# Recognition of a DUF5659 protein by an antibody Fv

The target, a DUF5659 domain-containing protein from Geobacteraceae: MTRPPEFQTTDLDLAAAIMTGTGKQPGAFRQPGQPLVAFEFKDDEATRAIILSYASGDLCQNVKRFAACRAWLYRQAKGVR

The starting Fv: VH: QVQLVQSGAEVKKPGSSVKVSCKASGGIFSNYEISWVRQAPGQGLEYLGEVNPGLDFTNYNKKFKGRVTITADKSTSTAYMELSSLRSEDTAVYYCARETFYIGRYVKYEYYWGQGTMVTVSS VL: DVVMTQSPLSLPVTLGQPASISCRSSQSLVLANGNSLLNWFQQRPGQSPRRLIYKVSNRDSGVPDRFSGSGSGTDFTLKISRVEAEDVGVYYCMQSSLDPNTFGQGTKLEIK

Backbone model:
Amino acid sequence: MTRPPEFQTTDLDLAAAIMTGTGKQPGAFRQPGQPLVAFEFKDDEATRAIILSYASGDLCQNVKRFAACRAWLYRQAKGVR
Amino acid sequence: QVQLVQSGAEVKKPGSSVKVSCKASGGIFSNYEISWVRQAPGQGLEYLGEVNPGLDFTNYNKKFKGRVTITADKSTSTAYMELSSLRSEDTAVYYCARETFYIGRYVKYEYYWGQGTMVTVSS
Amino acid sequence: DVVMTQSPLSLPVTLGQPASISCRSSQSLVLANGNSLLNWFQQRPGQSPRRLIYKVSNRDSGVPDRFSGSGSGTDFTLKISRVEAEDVGVYYCMQSSLDPNTFGQGTKLEIK
């Protein structure tokens, strides 16, 4: 049996949008030889909906909550170093 | 050669603004975080905020109630900190500091401070 | 805001003897991955600060091995195994696990 599907992104703003919209915290990691920190979420319907709205430019979220999530994720990324 | 060179000392009146520059040399500017920290005479260190130009990320210490603006110019490898509505208690040495954010085979994990910029606020 | 409390604030030490500086945080500094972003800086008289330790126990490049960091959660320690004359200055802990970054009050190390 294969692993459950997962979505990964190095886009901090997208990761923050998913966290804001779903309430889910991603895993943060750096693959060997890669300079960027990636965030990993389960690839479910809620996550896909946010990804699509983000890509189309239609996503609306509470600004203070988004900013708090983004700042939190940034600090998690620094911890992976 | 990694250097953070800050703009020169400033004397300002209360209510005005100051903008301090921090020019980074060495390495790729977008690989680093630049933070701003101040030190009032004889006092400890206080965080103002940071910018990560590679992520277009900025964060501010809410203590300053929006008086601080931090920006970065990738084309000149320079970060700026502007403090508005100056008060006498803003008299301090203002430092920029650079920390490696993107670690890889070409970029060592480093932390460096600028030389500091004295800002004096007096009538 | 996370309050970082250092002790002692003044530390006279005889050359060649060990020194120990404590730093306590008002909240846990542990990130989701288990790491803590606790740093130690040294500021020699008249100079800009210099990082000694990052992520609790990692020495920065060029930092002598007589400096070591330890701790977890809310309690952290910087140790100097044998104090040298060049170690005179003020030592600060700083956390960057929680917004905003906050520093301890500083510990002034002097040779007596």

Numbering runs sequentially along each chain. Antibody residues are marked heavy or light, and all others belong to the target. All structures and outcomes here are model predictions, not experimental results.

The site centres on a helical stretch from Arg70 to Gly79, flanked by Leu12, the loop around Pro35 and the terminal Arg81. Heavy CDR-H2 gathers around Tyr74, while acidic antibody side chains pair with Arg75, Lys78 and Arg81. Each trial makes one substitution in the parent sequence, the best design so far.

## 1. Heavy Tyr102 to Asp

Heavy Tyr102, in CDR-H3, rests against Pro35 and Leu36. With Asp in its place, predicted association is on par with the parent sequence, which is retained. Asp touches the same two residues, suggesting that the ring adds little.

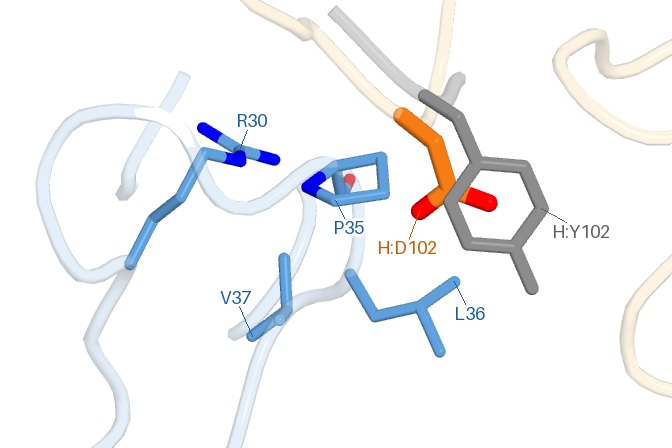
Heavy Tyr102 (gray) to Asp (orange), with target Arg30, Pro35, Leu36 and Val37 in blue. Only one of the repeated predictions is pictured each time, with dashes for its possible hydrogen bonds; the text goes by what most predictions agree on, which may be fewer bonds.

## 2. Light Lys55 to Gln

Light Lys55, in CDR-L2, hydrogen-bonds to the Arg81 backbone. The Gln variant is modelled as an equivalent binder and is not kept. Gln bonds to Arg81 and the Lys78 backbone, but heavy Glu99 and heavy Thr100 lose their polar links to Arg81, perhaps cancelling the benefit.

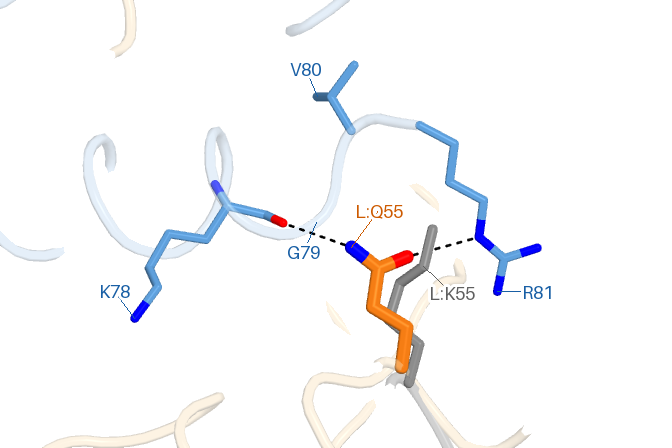
Light Lys55 to Gln, beside target Lys78 through Arg81.

## 3. Heavy Leu55 to Tyr

Heavy Leu55, in CDR-H2, lies against Tyr74. Here Tyr raises predicted binding and enters the parent sequence. It keeps that contact, reaches Leu12 and Leu36, and hydrogen-bonds to the Val37 backbone. A ring with a polar tip probably suits this spot because it can cover nonpolar surface while fastening to the loop's main chain.

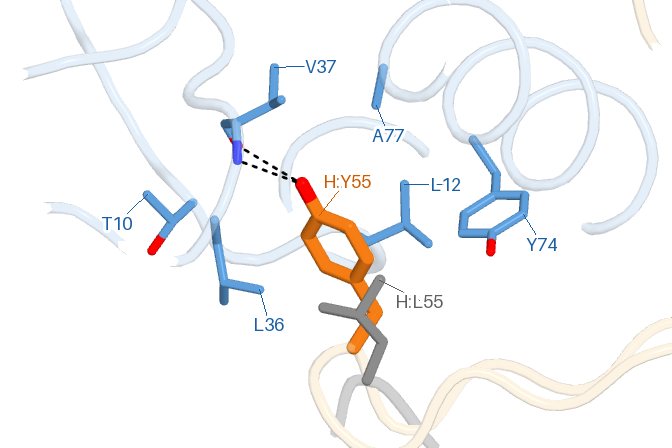
Heavy Leu55 to Tyr, among target Leu12, Leu36, Val37 and Tyr74.

## 4. Light Asn101 to Ile

Light Asn101, in CDR-L3, hydrogen-bonds to Arg75. For the binder carrying Ile, computed association matches the parent sequence, so Asn stays. Ile only grazes Arg75 and Lys78, and light Ser96 also loses its bond to Arg75. Neither hydrogen bond appears essential.

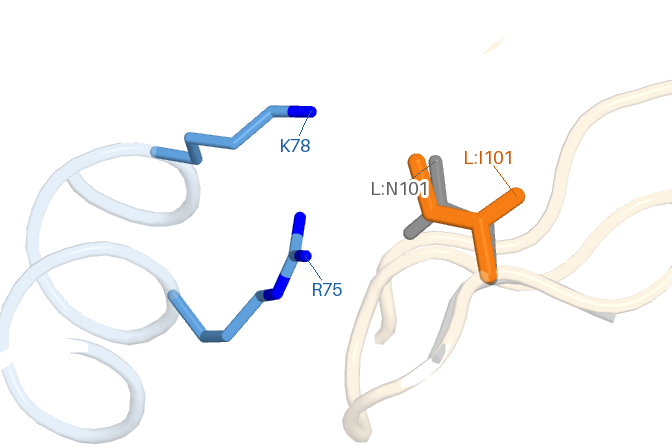
Light Asn101 to Ile, with target Arg75 and Lys78.

## 5. Heavy Tyr102 to Asp

In the current parent sequence, heavy Tyr102 touches Gln34 and Pro35. The Asp variant is predicted to be a stronger binder and is carried forward. Asp has no stable target contact, but neighbouring heavy Ile103 settles against Gly33, Gln34 and Pro35, so the gain may come from loop rearrangement. The same substitution is neutral in trial 1, which suggests that its value depends on heavy Tyr55.

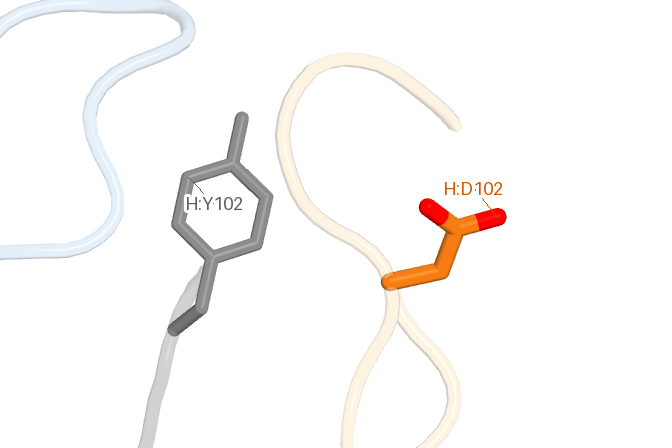
Heavy Tyr102 to Asp, with the old binder superimposed on the new pose and no target residue near enough to draw.

## 6. Heavy Phe57 to Tyr

Heavy Phe57, in CDR-H2, nestles among Leu12, Arg70, Ala71 and Tyr74. Here Tyr keeps modelled binding steady and is not adopted. All four contacts persist, so the shared ring probably does the work.

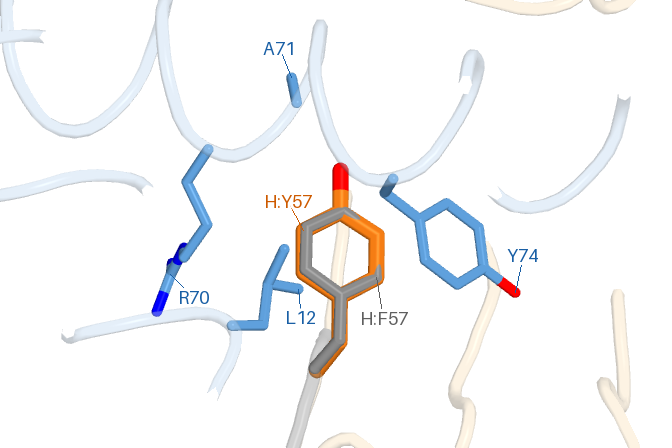
Heavy Phe57 to Tyr, among target Leu12, Arg70, Ala71 and Tyr74.

## 7. Heavy Tyr55 to Phe

Heavy Tyr55 contacts Leu12, Leu36 and Tyr74 and bonds to the Val37 backbone. With Phe, predicted association is strongly disfavored, and the parent sequence stands. Phe touches Leu12, Tyr74 and Ala77 but loses Leu36 and the backbone bond. Since only the hydroxyl is removed, that group very likely secures the ring to the target loop.

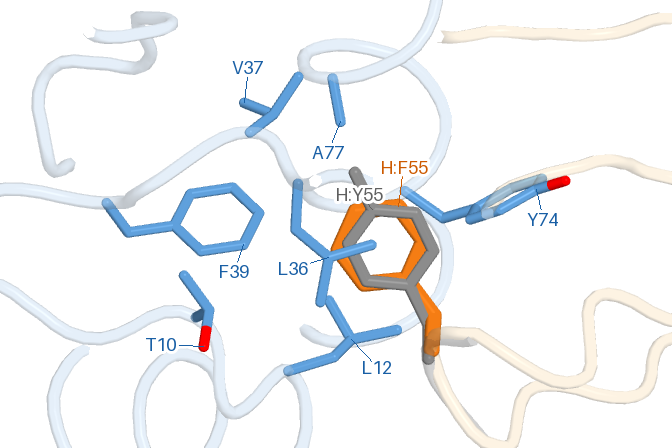
Heavy Tyr55 to Phe, with target Leu12, Leu36, Val37, Tyr74 and Ala77.

## 8. Light Ser96 to Ala

Light Ser96, in CDR-L3, bonds to Arg75 through its own backbone. The Ala variant is computed to bind equally well, and Ser remains. The bond survives, as expected of an interaction that does not use the side chain.

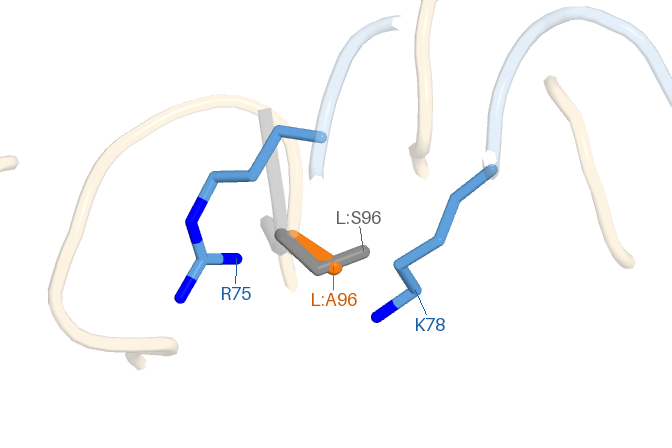
Light Ser96 to Ala, near target Arg75 and Lys78.

## 9. Heavy Phe57 to Leu

Heavy Phe57 covers Leu12, Arg70, Ala71 and Tyr74. Here Leu sharply lowers predicted binding and is discarded. It reaches only Arg70 and Tyr74. Hydrophobicity alone seems insufficient where a broad, flat ring can span the whole patch.

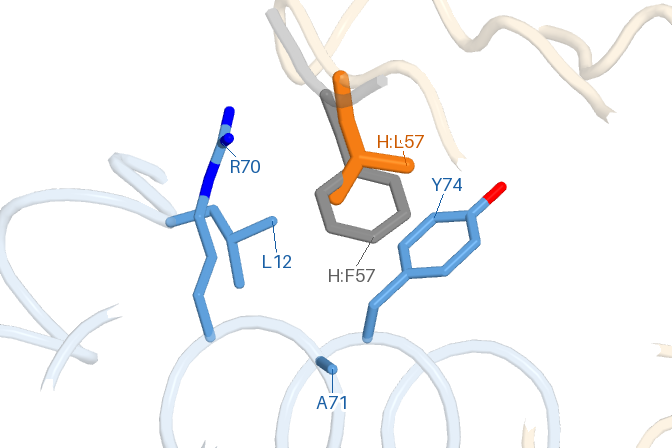
Heavy Phe57 to Leu, with target Leu12, Arg70, Ala71 and Tyr74.

## 10. Light Leu98 to Gly

Light Leu98, in CDR-L3, makes glancing contact with Arg75. For the binder carrying Gly, modelled association is level with the parent sequence, which is unchanged. The Gly backbone bonds to Arg75, a gain possibly offset by greater loop flexibility.

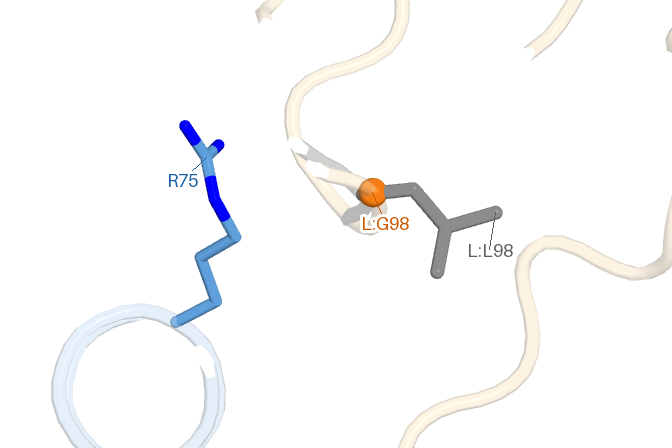
Light Leu98 to Gly, beside target Arg75.

## 11. Light Lys55 to Tyr

Light Lys55 now only brushes Gly79 and Arg81. The Tyr variant is a stronger binder in the prediction and becomes the parent sequence. Tyr lies against both residues and hydrogen-bonds to the Lys78 backbone, while heavy Ser30 and heavy Asn31 engage the Pro35 loop in place of heavy Ile103. Gln bonds to the same backbone without benefit in an earlier background, so ring packing or the accompanying shift may explain the gain.

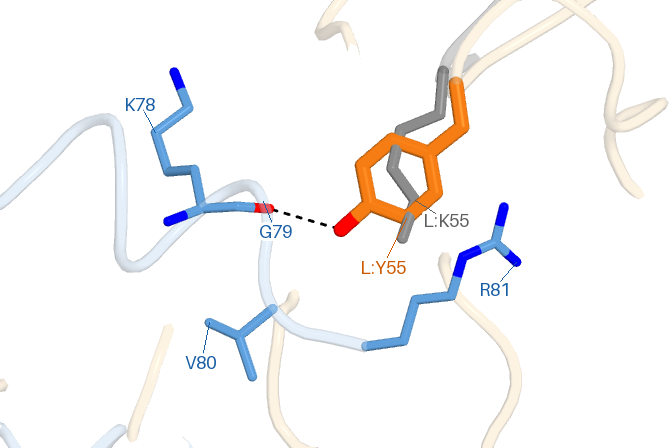
Light Lys55 to Tyr, alongside target Lys78 through Arg81.

## 12. Heavy Tyr55 to Ile

Heavy Tyr55 links Leu12 and Tyr74 with Leu36 and Val37. Here Ile greatly lowers computed binding, so Tyr stays. Ile holds only Tyr74, and heavy Ser30 and heavy Asn31 release Pro35. The short, branched side chain apparently cannot bridge helix and loop.

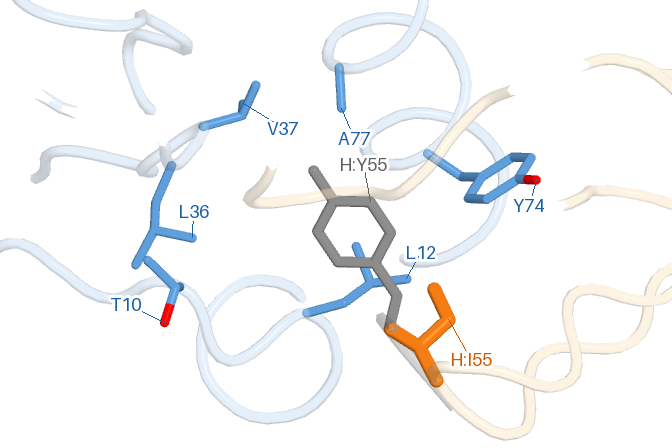
Heavy Tyr55 to Ile, among target Leu12, Leu36, Val37 and Tyr74.

## 13. Heavy Phe57 to Asp

Heavy Phe57 touches the basic Arg70 as well as Leu12, Ala71 and Tyr74. With Asp, predicted association is heavily disfavored, and Phe is retained. Asp forms a salt bridge with Arg70 and still meets Tyr74, but loses Leu12 and Ala71. The ion pair probably cannot repay the lost packing and the cost of desolvating a carboxylate.

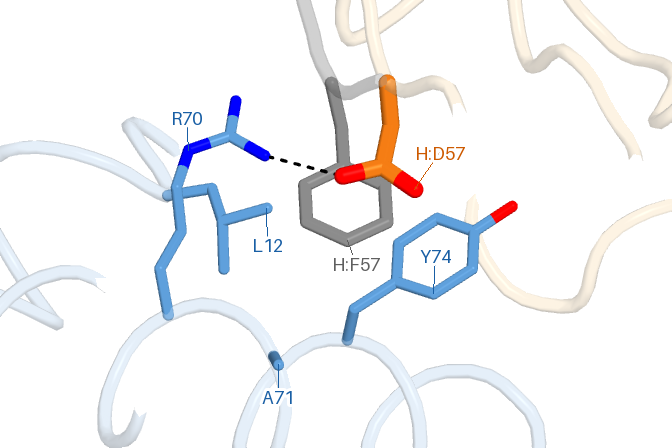
Heavy Phe57 to Asp, with target Leu12, Arg70, Ala71 and Tyr74.

## 14. Heavy Ser30 to Arg

Heavy Ser30, in CDR-H1, sits against Pro35. The Arg variant is modelled as an equivalent binder and is set aside. Arg keeps that contact without finding a charged partner on the target, which may be why it adds nothing.

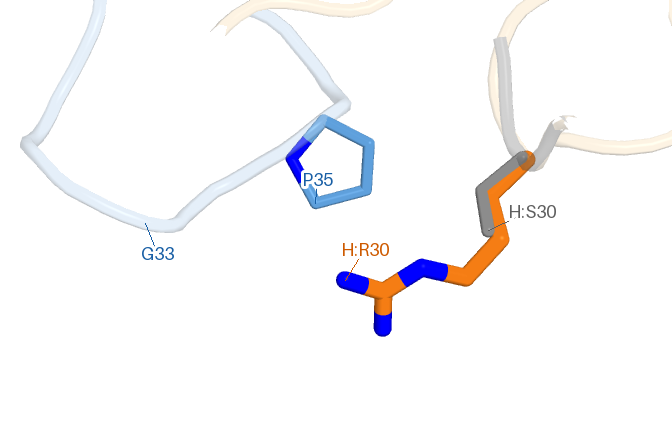
Heavy Ser30 to Arg, near target Gly33 and Pro35.

## 15. Light Leu31 to Pro

Light Leu31, in CDR-L1, leans on Arg75 and Gln76. Here Pro lowers predicted binding severely and is rejected. It scarcely reaches Gln76, and light Asn33 trades its bond to the Gly79 backbone for contacts with Gly27 and Ala28. Proline may both remove useful packing and reshape the loop.

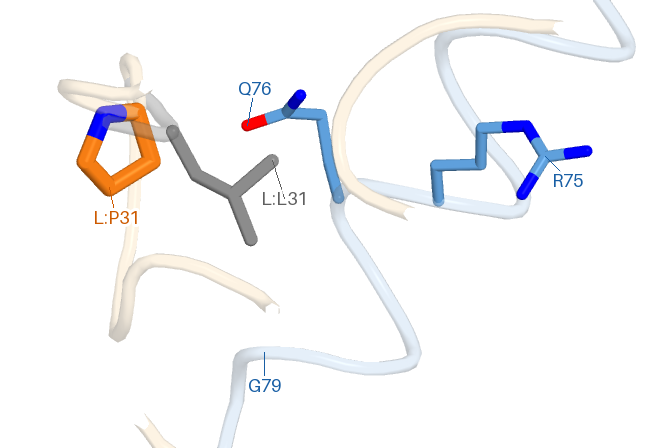
Light Leu31 to Pro, with target Arg75, Gln76 and Gly79.

## 16. Heavy Ile103 to Tyr

Heavy Ile103, in CDR-H3, now rests on target Arg30. For the binder carrying Tyr, computed association is comparable to the parent sequence, and Ile stays. Tyr makes the same contact, suggesting that either bulky, uncharged side chain will serve.

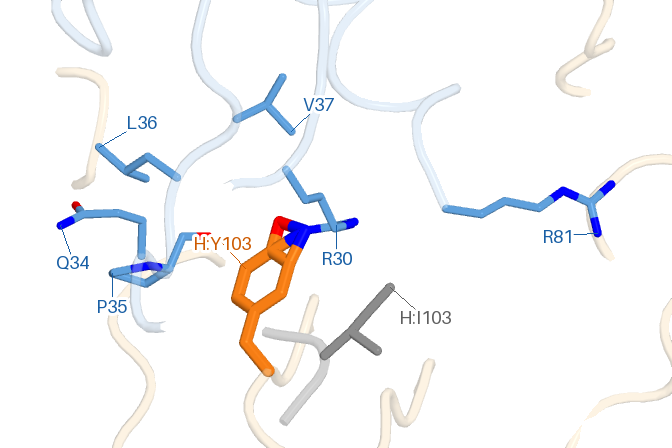
Heavy Ile103 to Tyr, near target Arg30, Gln34 through Val37, and Arg81.

## 17. Heavy Ile103 to Glu

Heavy Ile103 again starts against target Arg30. The Glu variant is predicted to be a weaker binder and is dropped. Instead of pairing with the arginine, Glu touches Pro32 and bonds to the Gly33 backbone, while heavy Asp56 comes close to target Asp13. Lost packing and repulsion between these aspartates may both contribute.

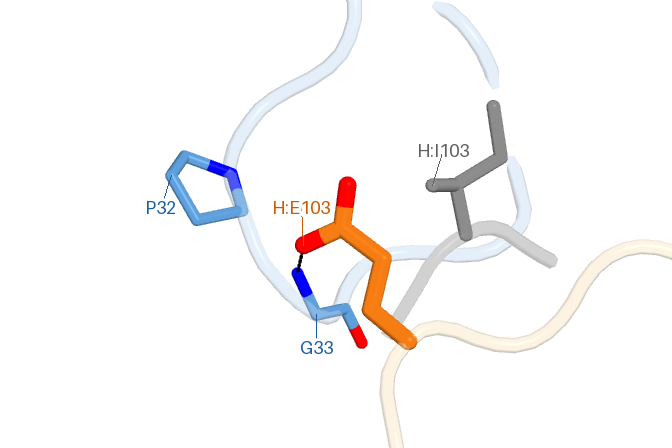
Heavy Ile103 to Glu, with target Pro32 and Gly33 and the old binder superimposed on the new pose.

## 18. Heavy Tyr55 to Thr

Heavy Tyr55 spans Leu12, Leu36 and Tyr74 and bonds to the Val37 backbone. Here Thr steeply lowers modelled binding, leaving the parent sequence in place. It merely skims Leu12 and Tyr74. A hydroxyl seems useful only on a side chain long enough to deliver it to Val37.

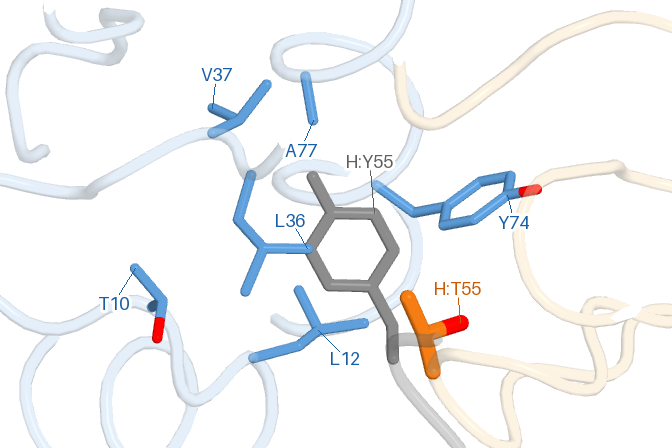
Heavy Tyr55 to Thr, among target Leu12, Leu36, Val37 and Tyr74.

## The resulting design and the target's preferences

The best design overall: VH: QVQLVQSGAEVKKPGSSVKVSCKASGGIFSNYEISWVRQAPGQGLEYLGEVNPGYDFTNYNKKFKGRVTITADKSTSTAYMELSSLRSEDTAVYYCARETFDIGRYVKYEYYWGQGTMVTVSS VL: DVVMTQSPLSLPVTLGQPASISCRSSQSLVLANGNSLLNWFQQRPGQSPRRLIYYVSNRDSGVPDRFSGSGSGTDFTLKISRVEAEDVGVYYCMQSSLDPNTFGQGTKLEIK

It combines heavy Leu55 to Tyr, heavy Tyr102 to Asp and light Lys55 to Tyr, and is predicted to bind far better than the starting Fv.

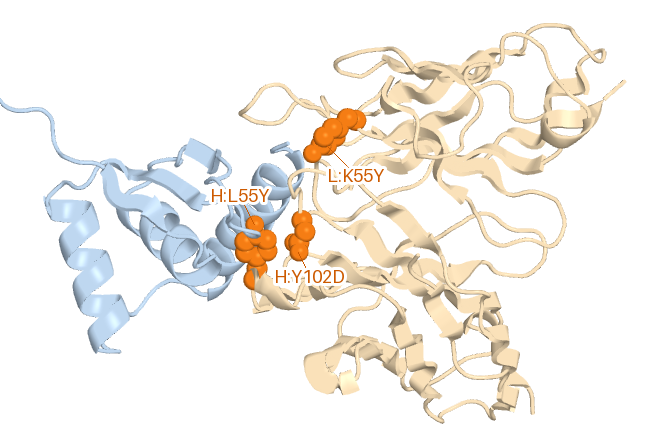
The final complex, with the target in pale blue, the binder in pale orange and the substituted side chains as orange spheres.

Above all, the predictions favor two aromatic rings around target Leu12 and Tyr74. Heavy 55 calls for Tyr, whose hydroxyl reaches the Val37 backbone, whereas heavy 57 accepts Phe or Tyr. They also favor Leu at light 31 against the helix, Tyr at light 55 against the target's C-terminal end, and a bulky, uncharged residue at heavy 103. Asp at heavy 102 helps, apparently indirectly, once heavy Tyr55 is present.

Heavy Glu33, heavy Glu50 and light Asp99 complement target Arg75 and Lys78, although no trial tests them. Heavy 30 and light 96, 98 and 101 tolerate the substitutions tried. The changes to avoid are shortening heavy 55 or removing its hydroxyl, giving up the ring at heavy 57 even for a salt bridge, and placing Pro at light 31 or Glu at heavy 103. Basic as this site is, the predictions do not reward trading established packing for negative charge at heavy 57 or heavy 103.